The molybdopterin synthase sulfur carrier subunit from Actinomycetes poses a problem of mixed chemistry. At this site, exposed phenylalanines, leucines and alanines lie among serines, aspartates and arginines, so a binder has to cover nonpolar surface without stranding the polar groups beside it. The structures and binding effects described here all come from computation, not from measurement.

Target sequence: MSTSASPDAAVIAVELHYFAAAADAAGRTEERLELPDGATLAGLRELLAGRGLEMARVIGVSSFLVNSVSAPADSLTSLADGDRVDVLPPFAGG

Starting minibinder, 66 residues: SSEERRAAILASDLKYLKELKERLKKAAEAGDTENYKFIKKLIVEMARWLVERGLSGEVYRILFGD

Backbone model:
Amino acid sequence: MSTSASPDAAVIAVELHYFAAAADAAGRTEERLELPDGATLAGLRELLAGRGLEMARVIGVSSFLVNSVSAPADSLTSLADGDRVDVLPPFAGG
Amino acid sequence: SSEERRAAILASDLKYLKELKERLKKAAEAGDTENYKFIKKLIVEMARWLVERGLSGEVYRILFGD
Repeated sequence: MSTSASPDAAVIAVELHYFAAAADAAGRTEERLELPDGATLAGLRELLAGRGLEMARVIGVSSFLVNSVSAPADSLTSLADGDRVDVLPPFAGG
Repeated sequence: SSEERRAAILASDLKYLKELKERLKKAAEAGDTENYKFIKKLIVEMARWLVERGLSGEVYRILFGD
């Protein structure tokens, strides 16, 4: 008797929004990304930084908002399905 | 092209500025002083960045034109 542990229980989906230099580095302004259940903002940052050198630089200096609330770069709080993550590079001074 | 990408990014940035203005209003209505200060700072920084890139008219219309 299979008790179906839904495959959906093993992943979450987040909505990434990139602005200014972060959008340029990402090659897009928006992205839906599936992550393992239990993923953290810190883990997400590492995943994005791993895409390439330009992304690593931008992610390293960007502020992150989770559902319009600023989150520390090293936050270990789990992201939730449907979370919106805004990636905001420094706007002033380059 | 890179010009099309830059235009798309700036359009997205202008749209986000509109969003921030609405979030600022909601923070004020909720009495959320810390969020209000944070969003106000983002608005000022993003507006300056956009003005420096030639979009002062668009920024003015968003922030003051209702």

Two binder helices face the site. On helix 1, I9 rests against the target's A20, A23 and D24, and Y16 lies over its F19, D86 and L88. Helix 2 brings F38, L42, E45, M46 and W49 to a surface that includes the target's L65, L88 and F91. Every replacement is in the binder, and each mutant is made from and compared with the template, the best design so far.

With E45I and W49M, predicted affinity falls. Both original helix 2 residues touch the target's F91, and the tryptophan also covers its A20. The mutant has no reliable bound structure, so lost aromatic packing is only a possible cause, and the template stays.

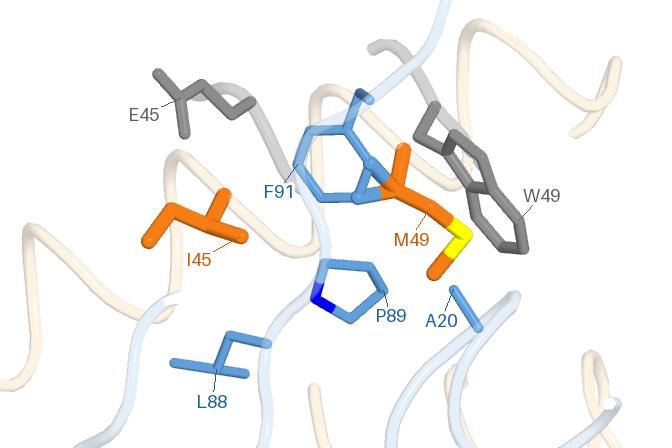
W49M and E45I near target A20, L88, P89 and F91, with old side chains gray, new ones orange and target residues blue. In every panel, a dashed line is a polar contact in that particular model; a bond that most other predictions lack is treated as absent in the text.

Pairing Y16V with W49V is predicted to destabilize the complex. The tyrosine combines ring packing with a hydrogen bond to target D86. Valine has no hydroxyl and far less reach than either aromatic residue, which may explain the loss, though the new contacts are uncertain.

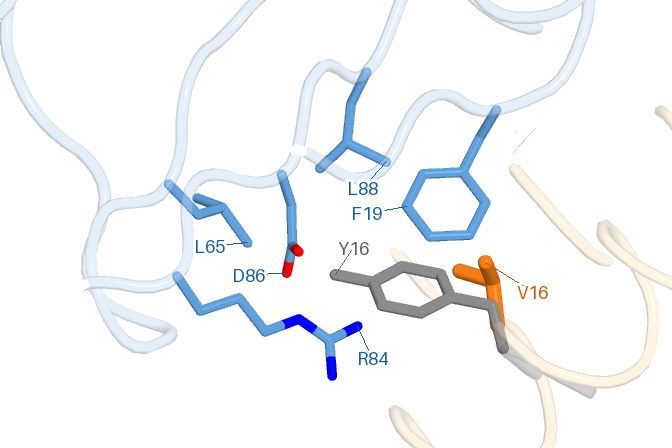
Y16V laid onto the template's pose, beside target F19, D86 and L88.

For I9L with Y16T, the predicted effect is negative. Leucine changes the branching against the target's A20, A23 and D24, while threonine's hydroxyl probably sits too near the helix to reach its D86. The binder cannot be placed with confidence, and neither replacement can be blamed alone.

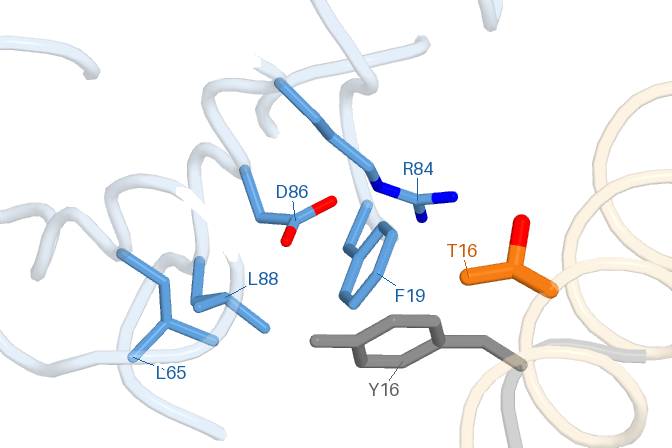
Y16T with target F19, D86 and L88.

The modelled interaction gets weaker with E19R and F38R. In the template, E19 forms a salt bridge with target R84, and F38 leans on target L65 and S70. No dependable pose emerges, but the arginines would be expected to turn attraction into repulsion and bring charge onto a nonpolar patch.

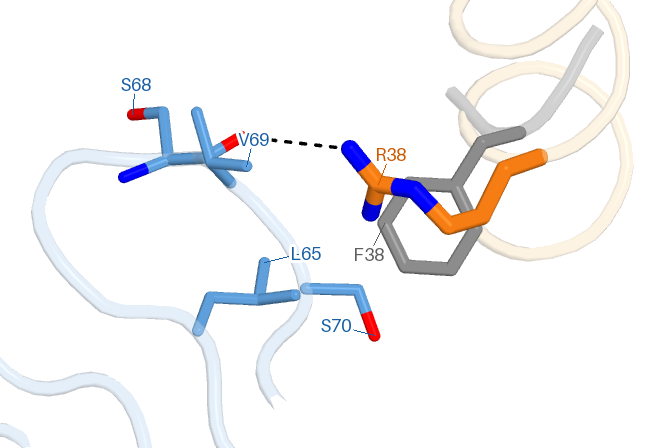
F38R beside target L65, S68, V69 and S70.

R5M and R6Q, near the start of helix 1, raise predicted affinity. Where R5 only grazes the target's D24 and G27, methionine settles against its G27 and R28. R6 has no lasting partner, whereas glutamine hydrogen-bonds to target D24. Shedding positive charge near target R28 may also help. The pair enters the template together.

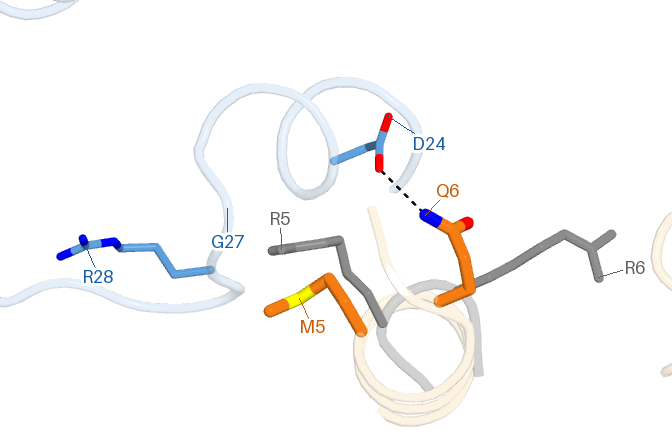
R5M and R6Q facing target D24, G27 and R28.

L42V, alone on helix 2, is predicted to stabilize the complex. Valine keeps leucine's contact with target L88, and the binder's M46 recovers a contact with target F19 seen in the starting design. Perhaps the shorter side chain lets the helix seat more comfortably. V42 is carried forward.

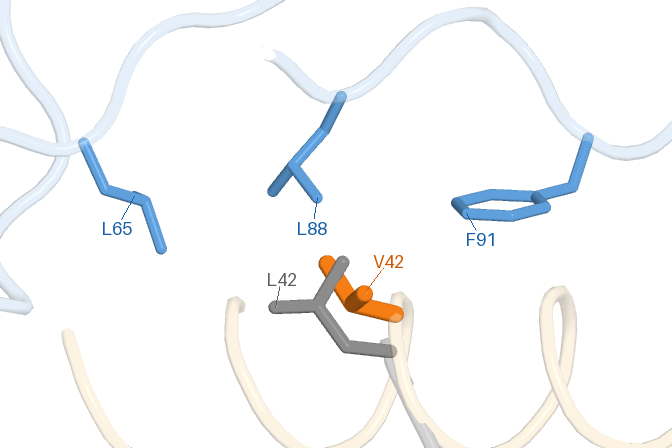
L42V among target L65, L88 and F91.

When S12L is combined with R23N, predicted affinity falls. Leucine touches target T29 as serine does. Asparagine preserves the arginine's packing and hydrogen bond with target S68, but loses both the salt bridge to target D86 and the unfavorable proximity to target R84. The binder's N35 gains contacts along target S68 to S70. The lost bridge or the added bulk at position 12 could be responsible, and neither replacement is kept.

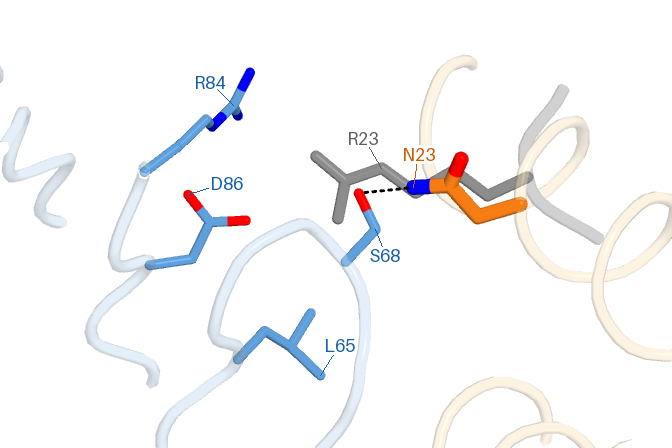
R23N near target S68, R84 and D86.

I9V with E19V has a strongly negative predicted effect. One replacement trims a carbon from the side chain covering target A20, A23 and D24, and the other removes the charge that pairs with target R84. Helix 1 plausibly loosens at both places, although there is no trustworthy pose to show it.

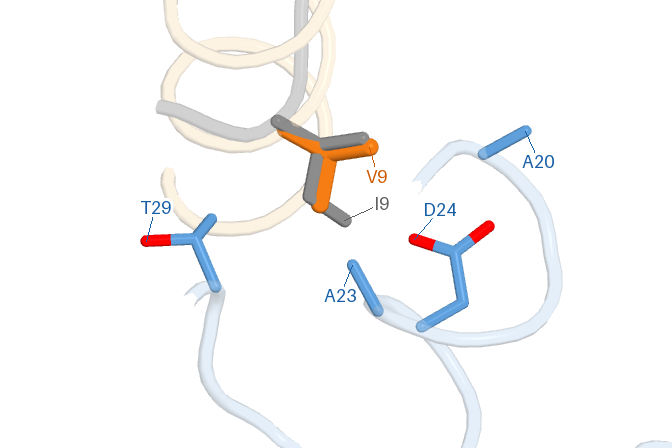
I9V against target A20, A23 and D24.

Y36F and E45G make the modelled interaction stronger, and both join the template. Position 36 has no persistent target contact with either ring, and glycine gives up most of the glutamate's contact with target F91. The contacts do not explain this gain.

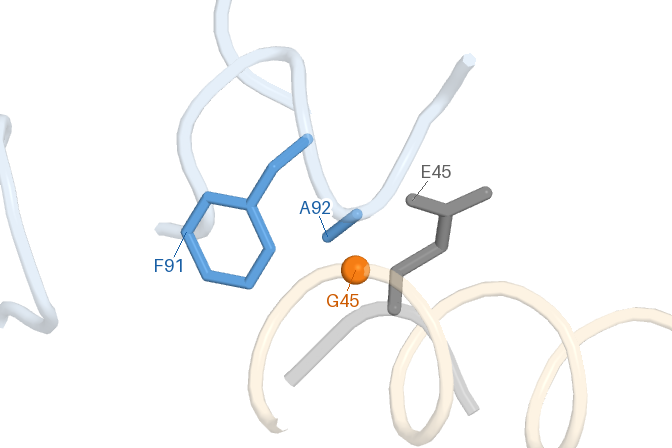
E45G next to target F91 and A92.

With A8E and Y16R, predicted affinity falls sharply. The original alanine only brushes target T29, whereas the tyrosine is well engaged with target F19, D86 and L88. Arginine probably suits that partly nonpolar surface poorly, especially with target R84 nearby, but the mutant's placement is unresolved.

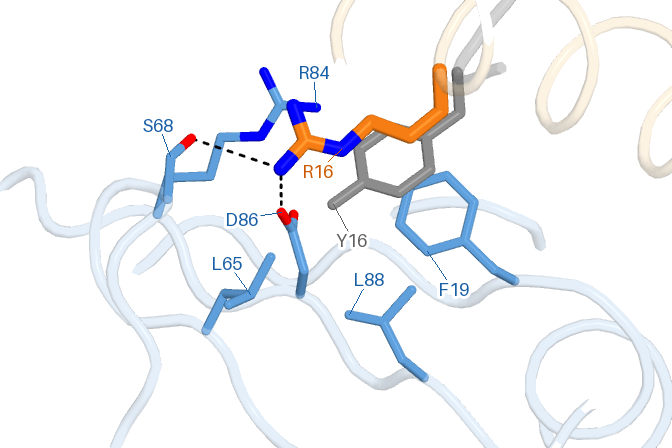
Y16R with target F19, R84, D86 and L88.

Combining A8E with N35Q leaves predicted affinity about the same, so the template is unchanged. Glutamate turns the faint contact with target T29 into packing and a hydrogen bond, while position 35 still just skims target S68. The cost of desolvating a carboxylate may cancel the new bond. That A8E is tolerated here points toward Y16R as the previous mutant's problem.

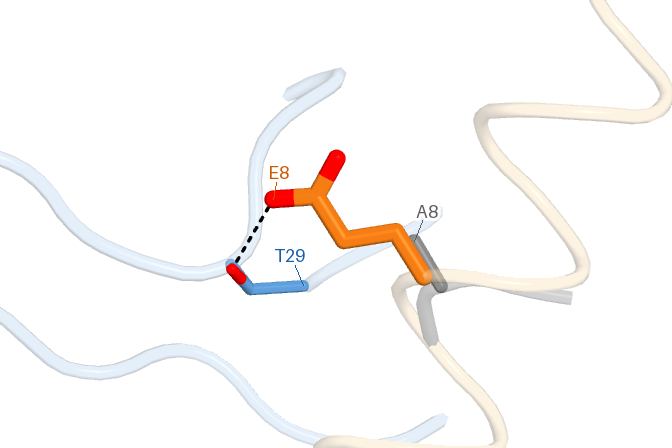
A8E beside target T29.

I9L by itself is predicted to destabilize the complex greatly. Leucine keeps the target's A23 and D24 but trades its A20 for R28. Meanwhile the binder's M5 loses target G27 and R28, and the binder's Q6 loses its hydrogen bond to target D24. Since the two side chains are isomers, shape is the likely issue: moving the branch appears to disturb this whole end of helix 1.

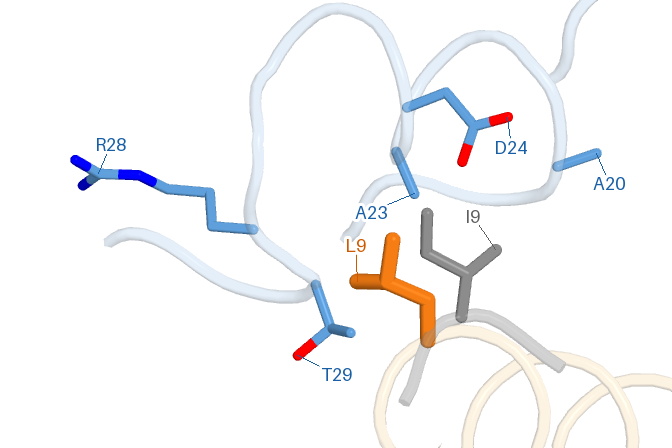
I9L among target A20, A23, D24 and R28.

The modelled interaction gets much weaker with Y16R and A27R. Position 27 stays out of steady contact. R16 still touches target F19 and finds hydrogen bonds to target H17 and the backbone of target Y18 and T29. However, it abandons the target's D86 and L88 and sits near the like charge of its R84. Even with added contacts from the binder's N35 and F38, the new bonds seem a poor substitute for the tyrosine's fit.

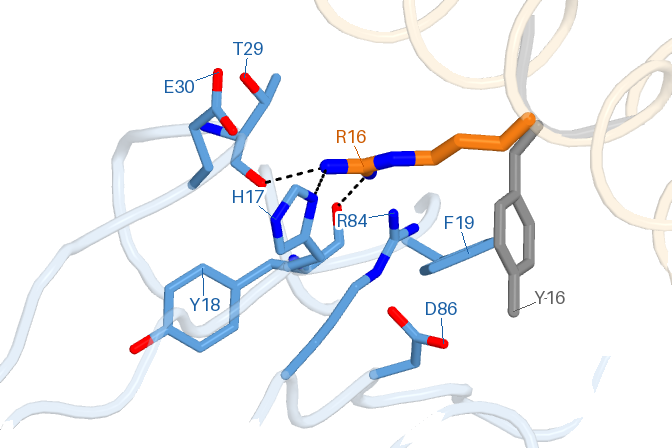
Y16R near target H17, Y18, F19, T29 and R84.

For E3P with W49Y, the predicted effect is positive. Position 3 makes no regular target contact before or after, though proline is often comfortable in a helix's first turn. In this template W49 reaches only target A20, while tyrosine spans both A20 and F91. The binder's F38 also gains target S63 and L88, and its N35 bonds to the backbone of target S68. The smaller ring may let helix 2 fit better, but its effect is not isolated. Both replacements are kept.

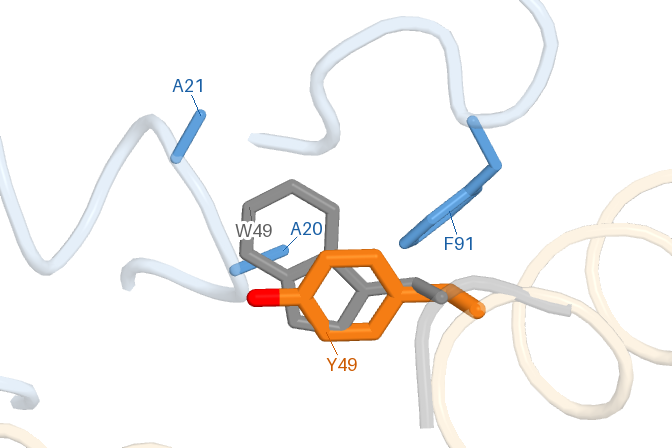
W49Y with target A20, A21 and F91.

D13E with Y49F brings a steep fall in predicted affinity. In the template, D13 hydrogen-bonds to the backbone of target A20, a residue that the binder's Y49 also touches. An extra methylene could misplace the carboxylate, and the missing tyrosine hydroxyl may matter too. The model gives no convincing complex.

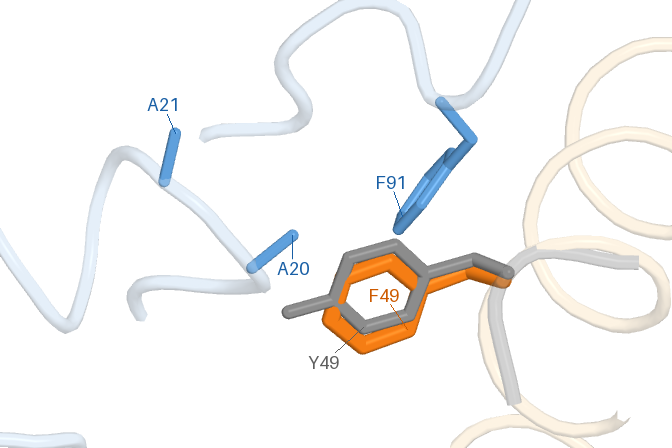
Y49F beside target A20, A21 and F91.

D13F and R23M together are predicted to destabilize the complex severely. Phenylalanine's side chain cannot hydrogen-bond to the backbone of target A20, and methionine cannot form a salt bridge with target D86. The new arrangement is uncertain, but both mutants that alter the binder's D13 fare very badly, suggesting that its backbone bond is important.

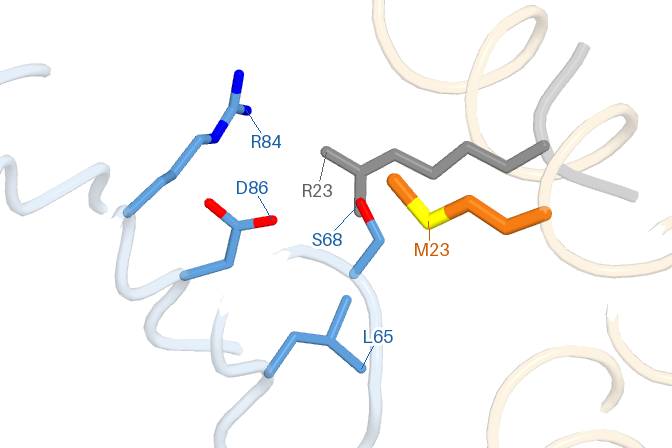
R23M near target S68, R84 and D86.

With R23V and G45E, predicted affinity rises, and the mutant becomes the template. Valine still touches target S68, giving up the hydrogen bond there and the bridge to target D86 while removing a positive charge near target R84. The restored glutamate again lies against target F91. The binder's N35 gains target V69, and its I39 gains target L65. Charge relief alone is a doubtful explanation, since the asparagine and methionine mutants share it; valine's compact shape or the recovered F91 contact may contribute.

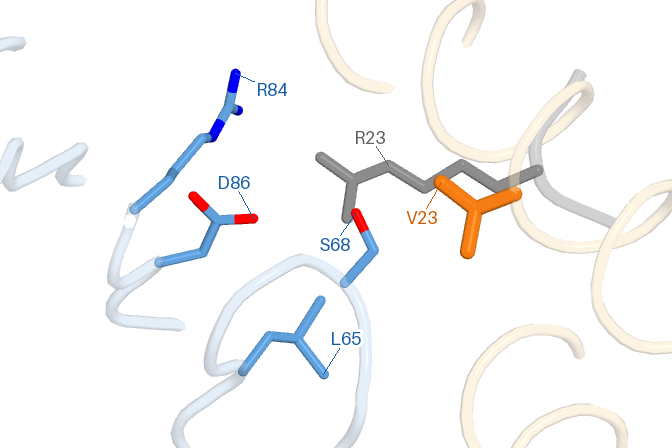
R23V with target L65, S68, R84 and D86.

This mutant is the best design of the run, with a modelled interaction far stronger than at the start and a confidently predicted interface. It carries E3P, R5M, R6Q, R23V, Y36F, L42V and W49Y, with position 45 back to glutamate.

Final sequence: SSPEMQAAILASDLKYLKELKEVLKKAAEAGDTENFKFIKKVIVEMARYLVERGLSGEVYRILFGD

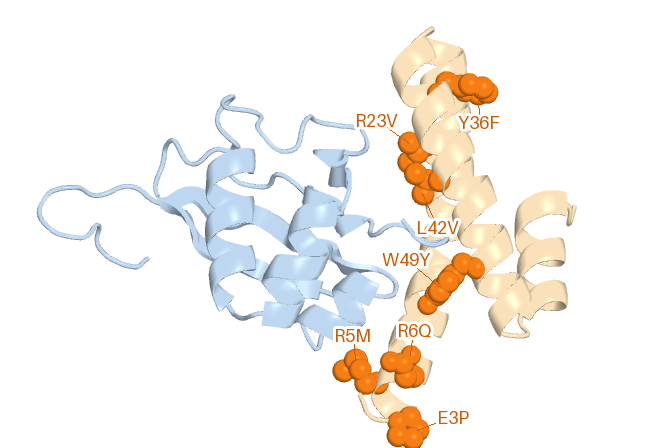
The final complex, with the target pale blue, the binder pale orange and side chains that differ from the start as orange spheres.

On helix 1, the predictions favor isoleucine at 9 over the target's alanines, a short carboxylate at 13 for the backbone of target A20, tyrosine at 16 to cover target F19 and L88 while bonding to D86, and an acid at 19 opposite target R84. Of these, only position 9 is tested alone. Methionine at 5 and glutamine at 6 together extend the interface to the target's D24 and G27, and a compact valine serves at 23.

On helix 2, they favor mostly nonpolar packing: phenylalanine at 38 and isoleucine at 39 on target L65, valine at 42 on target L88, and glutamate at 45, methionine at 46 and tyrosine at 49 around target F91. Asparagine at 35 supplies hydrogen bonds to the neighboring target loop. The predictions argue against altering the branching at 9, replacing the aspartate at 13, putting small or basic residues at 16, and introducing arginines at 19 and 38. Hydrogen bonds gained at the expense of well-fitted packing are not expected to make up for it.